# Minibinder design against an Arthrobacter solute-binding protein

The target was the solute-binding protein family 3/N-terminal domain-containing protein from Arthrobacter.

Target sequence: MRVYGEIVNGSQKTLILALAMLLLLSACGGNYPADPYGTLQRATGGSLRVGVAQNEPFTSVVGSRPSGLEVDLIREYAERIGAEVQWETDGEDDLMEELSHGELDVVIGGITEHTPWKTEVGLTNPYATTTNAGGEQEKHVLAIRKGENAFLMDLERFLEGKELPI

Starting binder: GEWFEEQLPDGTIYRARPRRIKDDDGDDAVEFEVELPSGDTFKVIVPAPSNPGGLIRVYAPEKNKKIAKKIARNLRDILKALAQ

A model of the two together, with the target as the first chain:
């Protein structure tokens, strides 16, 4: 609720106080992109923690270094923001649990928008569409920690115009 | 290598013994044999600081998998700090 100050030394001080109150209310309104856990700021020029689930051709963890279409996307994004990527691998469910608890920044592995994790993690807008063996289109997303909206927006801006050769 | 004792940020103590290895790609890595206060043991592989693009791998029973991952991350950070 708004609180108006008393007039002091004429109308100029009242206007200044009112303008200050409006700015504070706007800052508190929650319309600004935010990372409650600071993911974008920490990763920029620092480390990006990425979990990789096996799912060729999007990802492969057969070798000591991960490979695949989504691994290449992450490397390119990391280079753009000056981040060193820290890679881990596990089954998708364990990686998503780690992501939801803030132990990872991104999970990749051919995840689609129908992932059962969509209420527990943040998902990018689809960056690519493929057709499965049944003729159905699948829209592919990357997963991030829920609520990291500045990070999400930066990653989505990078993904704009990226197409997978599938 | 020789056994050394280390501590996780949460205070958990563990013992580890490093062994330098080359992975199948010919890149440097360190295999750690890890021992918990309970007597449980497992192995983790951590990429060498010269190969930051490598994967951490954990070879531990399910009951120890979560702590083994935390220890692997801690050991990676220690190796990186020592290389500076």
């Amino acid at each position: 609720m708004r609180v108006y100050g008393e007039i002091v030394n004429g109308s100029q001080k009242t206007l200044i106080l009112a303008l200050a109150m409006l700015l504070l209310l706007s800052a508190c309104g929650g319309n600004y992109p935010a990372d409650p856990y600071g993911t974008l700021q920490r990763a920029t020029g620092g480390s990006l923690r990425v979990g990789v689930a096996q799912n060729e051709p999007f990802t492969s963890v057969v070798g000591s270094r991960p490979s695949g279409l989504e691994v290449d996307l992450i490397r390119e994004y990391a280079e753009r923001i000056g981040a060193e990527v820290q890679w881990e691998t596990d089954g998708e469910d364990d990686l998503m649990e780690e992501l939801s608890h803030g132990e990872l920044d991104v999970v990749i592995g051919g995840i689609t928008e129908h992932t059962p994790w969509k209420t527990e993690v943040g998902l990018t807008n689809p960056y690519a569409t493929t057709t499965n063996a049944g003729g159905e289109q699948e829209k592919h997303v990357l997963a991030i920690r829920k609520g990291e909206n500045a990070f999400l927006m930066d990653l989505e801006r990078f993904l704009e115009g990226k197409e997978l050769p599938i | 290598g020789e056994w050394f004792e280390e501590q996780l940020p949460d205070g958990t103590i563990y013992r580890a013994r490093p062994r330098r290895i080359k992975d199948d790609d010919g890149d440097d890595a360190v295999e750690f044999e890890v021992e918990l206060p309970s007597g449980d043991t497992f192995k983790v592989i951590v990429p060498a600081p010269s190969n930051p693009g490598g994967l951490i791998r954990v070879y531990a029973p399910e009951k120890n998998k979560k702590i083994a991952k935390k220890i692997a991350r801690n050991l990676r950070d220690i190796l990186k700090a020592l290389a500076q």

All structures and outcomes here were computed, and none was checked by experiment.

## The binder's helix

With arginine 76 mutated to leucine, the first candidate was predicted to fall far behind its parent, the starting binder. Arg76, on the binder's helix, had both hydrogen-bonded to and packed against target Gln86. Leucine kept the packing but had no polar group for the bond, which may have contributed to the loss.

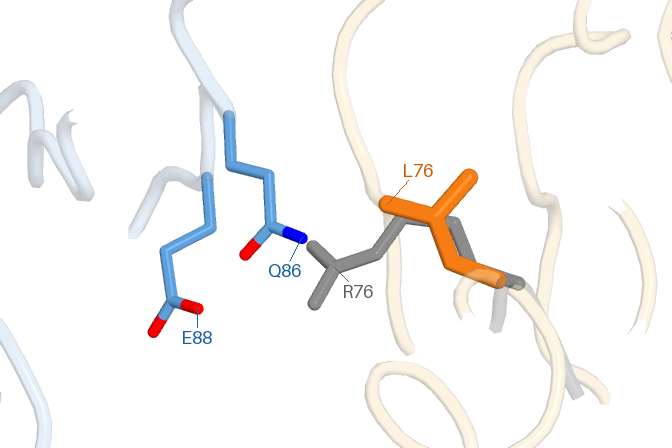
Arginine 76 to leucine near target Gln86 and Glu88, with the old side chain gray, the new one orange and target residues blue. Here and below, any dashes link polar atoms that lie close in one sampled model; some don't hold up in repeat predictions, and the text doesn't count them.

The next candidate carried lysine 70 to arginine, which neither raised nor lowered predicted affinity appreciably. This helix lysine only grazed target Glu103, and arginine found no lasting partner. The parent was retained.

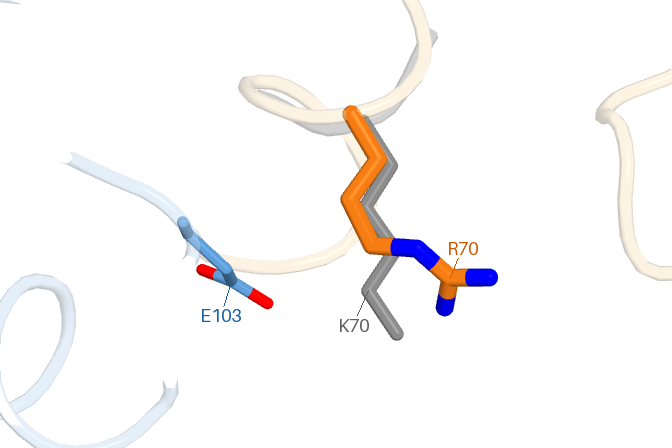
Lysine 70 to arginine near target Glu103.

## Around target Ser64

The binder was changed from leucine 55 to methionine, and modelled binding improved. Leu55, in a loop, lay against target Val61, Ser64, Pro66, Trp87, Glu88 and Thr89, with a backbone hydrogen bond to Ser64. Methionine kept all of this except the contact with Glu88. Its flexible, unbranched chain may have fitted better, though no new contact accounted for the gain. This candidate became the parent.

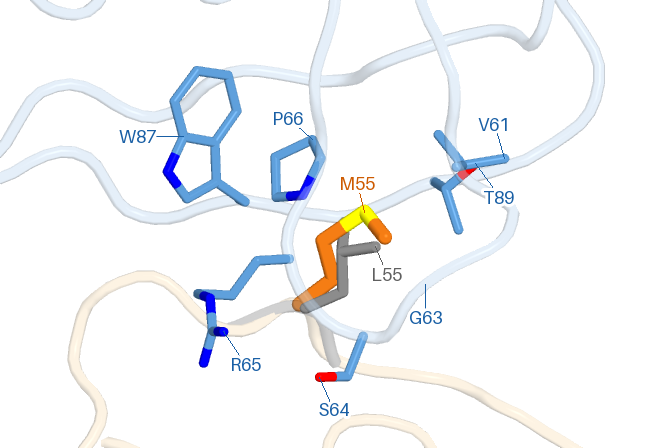
Leucine 55 to methionine among target Val61, Ser64, Pro66, Trp87 and Thr89.

Bearing aspartate 27 to glutamate, the binder was expected to bind about as strongly as the parent. The longer acid at this strand position preserved the salt bridge to target Arg65 and added packing against it. Meanwhile, binder Asp23 and Asp25 lost hydrogen bonds to target Ser64, and the backbone of binder Asp24 gained one. These changes may have cancelled, and the mutation was not kept.

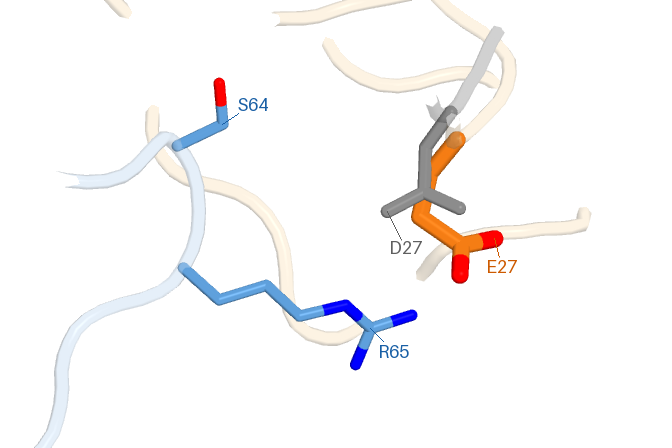
Aspartate 27 to glutamate beside target Ser64 and Arg65.

Taken on its own, arginine 57 to tyrosine appeared to disfavor binding strongly in the prediction. From a binder strand, Arg57 had hydrogen-bonded to the backbone of target Val61 and Gly63. Tyrosine kept only the Gly63 bond and settled against target Ser64, which binder Met55 ceased to pack on. The rigid ring may have suited this loop poorly.

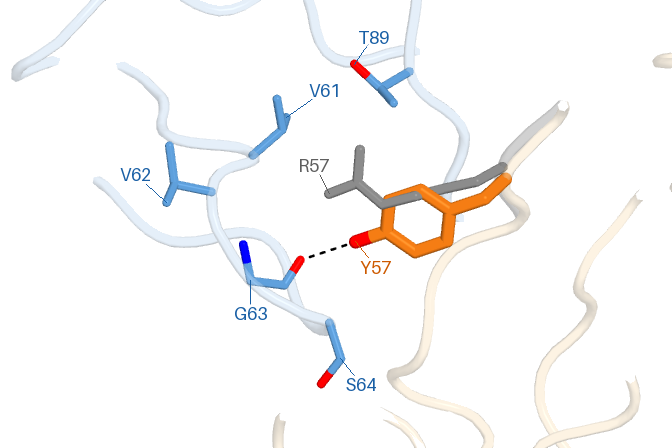
Arginine 57 to tyrosine beside target Val61, Gly63 and Ser64.

## The acidic patch and target Gln86

With arginine 73 mutated to asparagine, the binder was predicted to underperform the parent badly. The helix arginine had formed salt bridges with target Glu88, Glu98 and Glu103, whereas the short, neutral asparagine scarcely reached Glu88. This acidic cluster seemed to need length and positive charge.

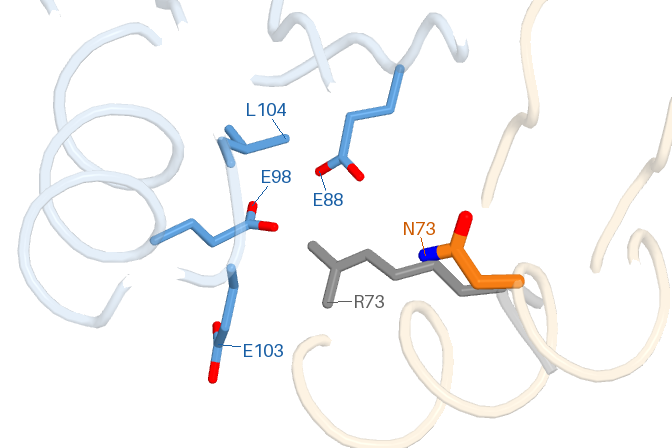
Arginine 73 to asparagine facing target Glu88, Glu98 and Glu103.

Another candidate carried lysine 65 to leucine, and its computed affinity was lower. Binder Lys65, also on the helix, had paired with target Asp90 and Asp94, while leucine held no stable contact. Binder Glu62 was no longer close to the like-charged Asp94, but any relief apparently failed to repay the lost salt bridges.

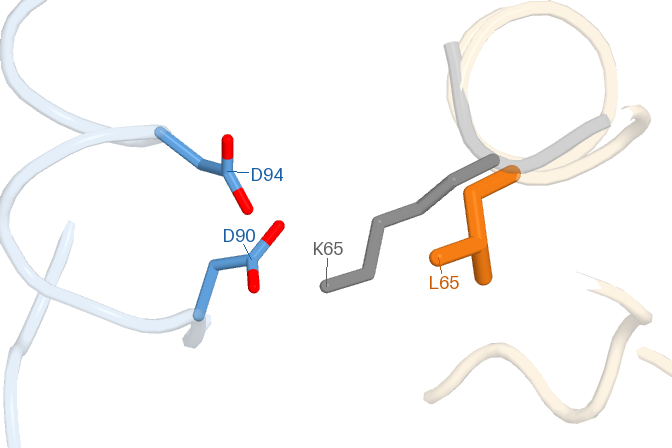
Lysine 65 to leucine near target Asp90 and Asp94.

The binder was next changed from arginine 76 to alanine, which impaired predicted binding. Alanine offered no hydrogen bond and only brushed target Gln86, although binder Ile56 now packed there. At target Ser64, bonds from binder Asp23 and Asp25 gave way to one from the Asp24 backbone. The contacts did not explain why alanine cost less than leucine had.

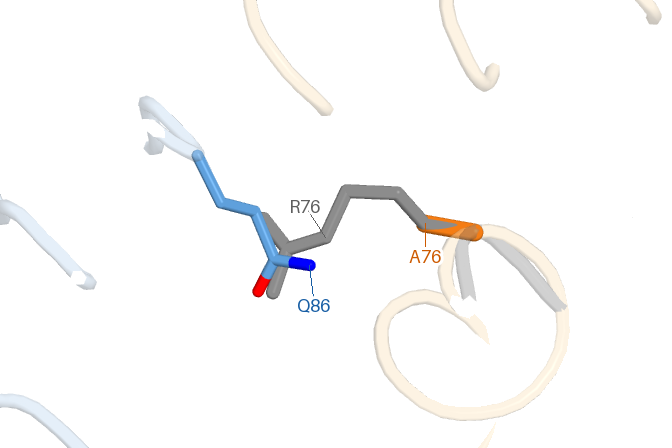
Arginine 76 to alanine near target Gln86, with the old binder laid onto the new pose.

Bearing arginine 76 to glutamate, the binder was modelled as binding less strongly than the parent. Glutamate still hydrogen-bonded to target Gln86 but no longer packed against it. Binder Ile56 gained packing on target Gln86 and Glu88, and binder Lys70 paired with target Glu103, while binder Met55 lost its packing on Ser64. A hydrogen bond alone seemed insufficient, and arginine's reach and charge probably mattered beside so acidic a surface.

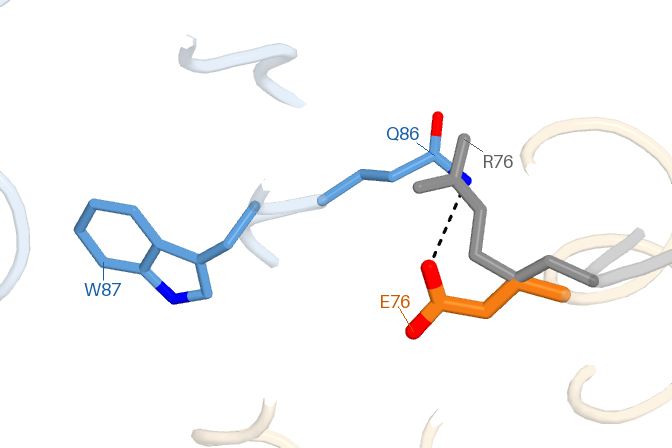
Arginine 76 to glutamate beside target Gln86 and Trp87.

## The binder's strands and target Gln86

Taken on its own, aspartate 23 to leucine appeared to favor binding in the model. This strand position gave up its hydrogen bond to target Ser64 but still packed against it. Binder Asp27 gained packing on Ser64 as Met55 lost it, binder Asn51 gained a hydrogen bond to it, and binder Ile56 packed on target Glu88. Removing a charge from an acid-rich stretch of the binder may have let its neighbors settle better. This candidate, carrying Leu23 and Met55, became the parent.

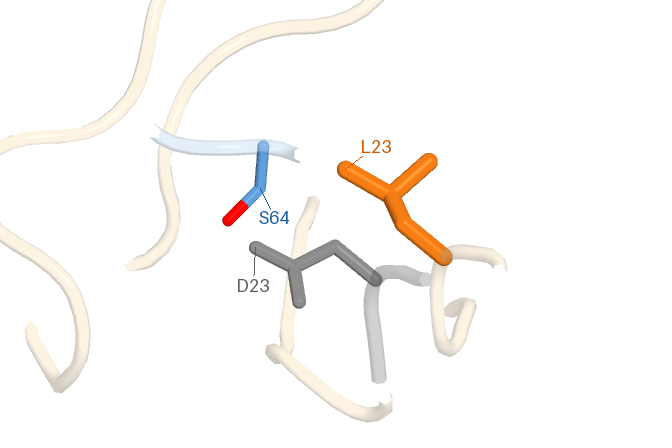
Aspartate 23 to leucine beside target Ser64.

With arginine 76 mutated to leucine in this new parent, the binder was predicted to do far worse. Here Arg76 only packed on target Gln86, as did leucine, so a lost hydrogen bond to Gln86 could not be the whole explanation at this position. Binder Asp25 also lost contact with target Gly63, and Asn51 its bond to Ser64. Arginine's charge may have helped hold the overall pose.

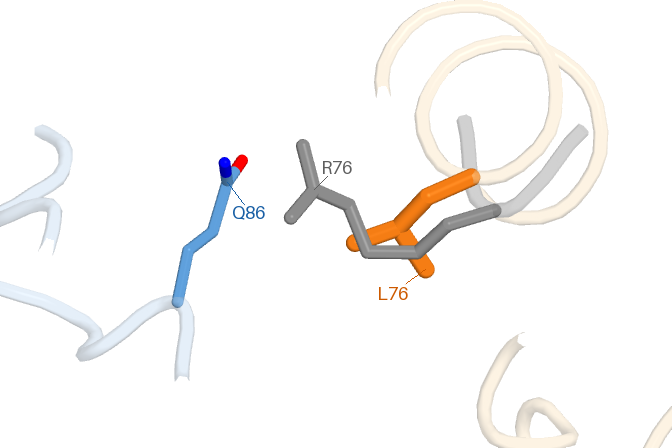
Arginine 76 to leucine beside target Gln86.

The following candidate carried arginine 57 to leucine, which left predicted affinity essentially level. Arg57 had bonded to the backbone of target Val61 and Gly63 and packed on Thr89, while leucine made no persistent contact. Binder Met55 regained packing on Ser64, but Asp25 and Asp27 lost contacts with that target loop. Arginine's bonds thus looked dispensable, and the tolerance was not evident from the contacts. The parent stayed.

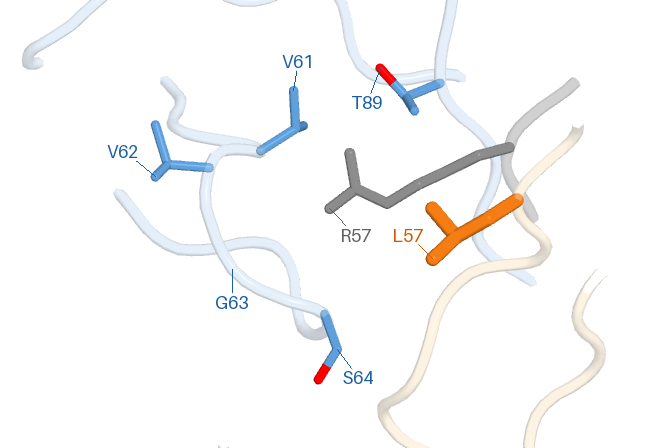
Arginine 57 to leucine near target Val61, Gly63 and Thr89.

The binder was then changed from arginine 57 to asparagine, and computed binding was severely impaired. Asparagine made only slight contact with target Thr89, and binder Asp25, Asp27 and Asn51 lost contacts at target Gly63 and Ser64. Since leucine had also given up arginine's bonds, their loss was not a sufficient explanation. Asparagine may have supported the strand poorly, whereas tyrosine may have been too bulky.

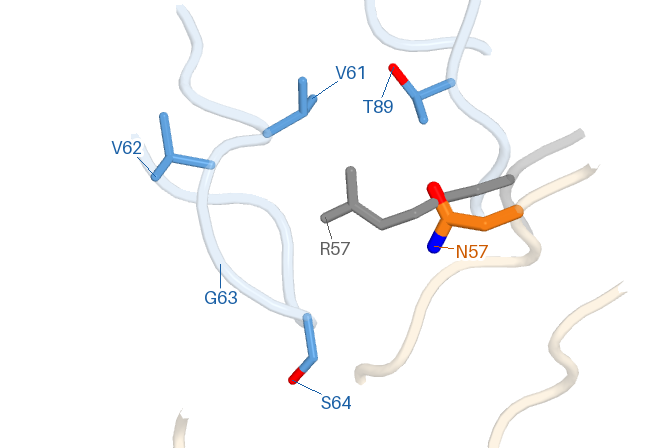
Arginine 57 to asparagine near target Val61, Gly63 and Thr89.

## Between target Asp90 and Glu98

Bearing lysine 69 to asparagine, the binder was expected to bind less strongly. The helix lysine had packed against and formed salt bridges with target Asp90 and Glu98. Asparagine packed on and hydrogen-bonded to Glu98 but lost Asp90, apparently too short to span the site.

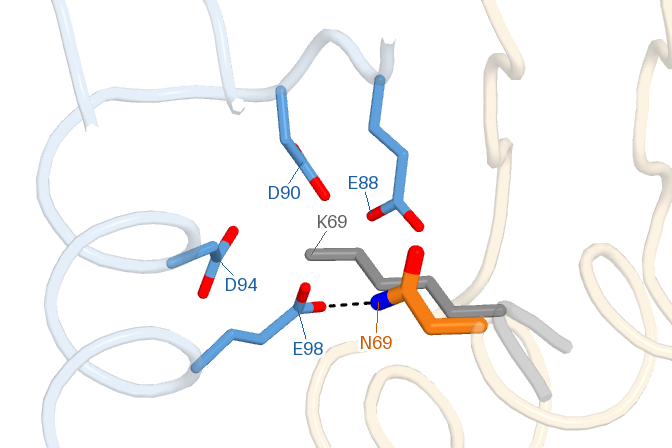
Lysine 69 to asparagine among target Glu88, Asp90, Asp94 and Glu98.

Taken on its own, lysine 69 to histidine appeared to favor modelled binding. Histidine kept the packing on target Asp90 and Glu98 and replaced the salt bridges with hydrogen bonds to Glu88 and Asp90. Binder Lys65 gained packing on Asp90, while Asp25 lost contact with target Gly63 and Asn51 its bond to Ser64. A polar ring bridging the acids seemingly mattered more than a full positive charge. This candidate became the parent.

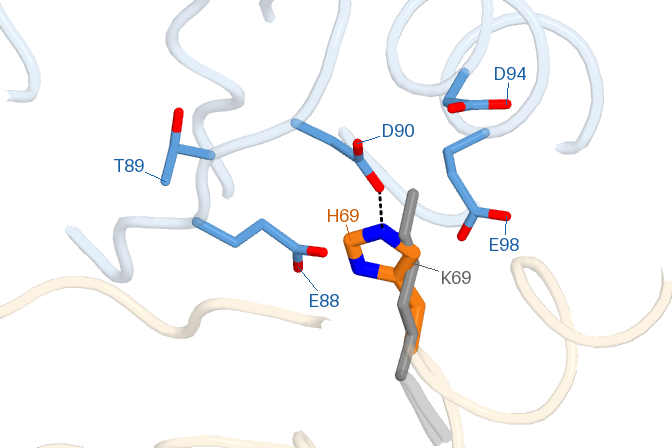
Lysine 69 to histidine among target Glu88, Asp90 and Glu98.

## The loop beside target Trp87

With glycine 53 mutated to aspartate, the binder was predicted to track the parent closely. The loop glycine had only skimmed target Ser64, Arg65, Pro66 and Trp87. Aspartate packed on Arg65, formed a salt bridge with target Arg75 and hydrogen-bonded to Trp87. The cost of shedding water or losing glycine's flexibility may have offset these additions, and the mutation was not kept.

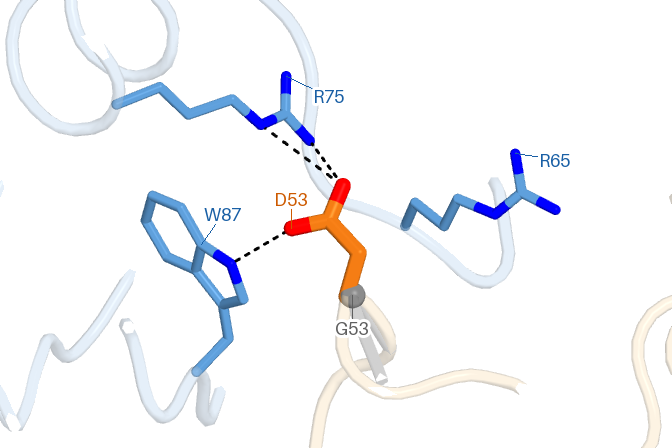
Glycine 53 to aspartate beside target Arg65, Arg75 and Trp87.

## What the target favored

The best design combined leucine 55 to methionine, aspartate 23 to leucine and lysine 69 to histidine. It was predicted to bind far better than the starting binder, with a confidently modelled interface.

Final binder: GEWFEEQLPDGTIYRARPRRIKLDDGDDAVEFEVELPSGDTFKVIVPAPSNPGGMIRVYAPEKNKKIAHKIARNLRDILKALAQ

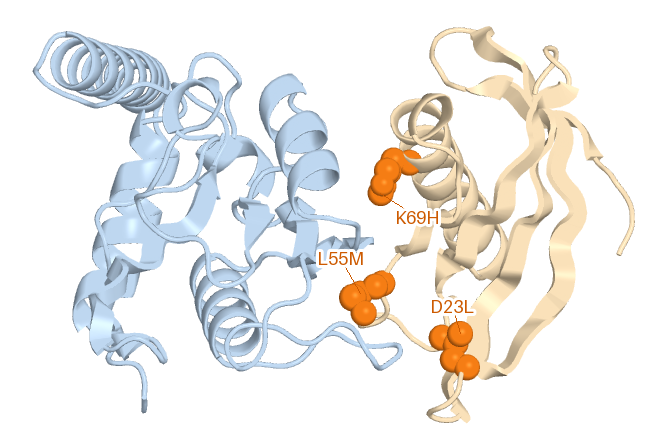
The final complex, with the target pale blue, the binder pale orange and side chains that differ from the start as orange spheres.

The predictions favored a helix presenting long, positive side chains to the target's acidic face: binder Arg73 for target Glu88, Glu98 and Glu103, and binder Lys65 for Asp90 and Asp94. Position 69 did best with histidine, and position 76, beside target Gln86, with arginine. Binder Lys80 paired with target Glu84, and binder Ile56 made backbone bonds to Trp87 and Thr89, but neither was varied.

Around target Ser64, the predictions preferred hydrophobic side chains at binder positions 23 and 55, namely leucine and methionine. Either acid served at position 27, opposite target Arg65, and position 57 accepted arginine or leucine. They argued against tyrosine or asparagine at 57, asparagine at 69 or 73, leucine at 65, and every replacement tried for Arg76. Extra contacts alone, as at position 53, did not ensure better predicted binding.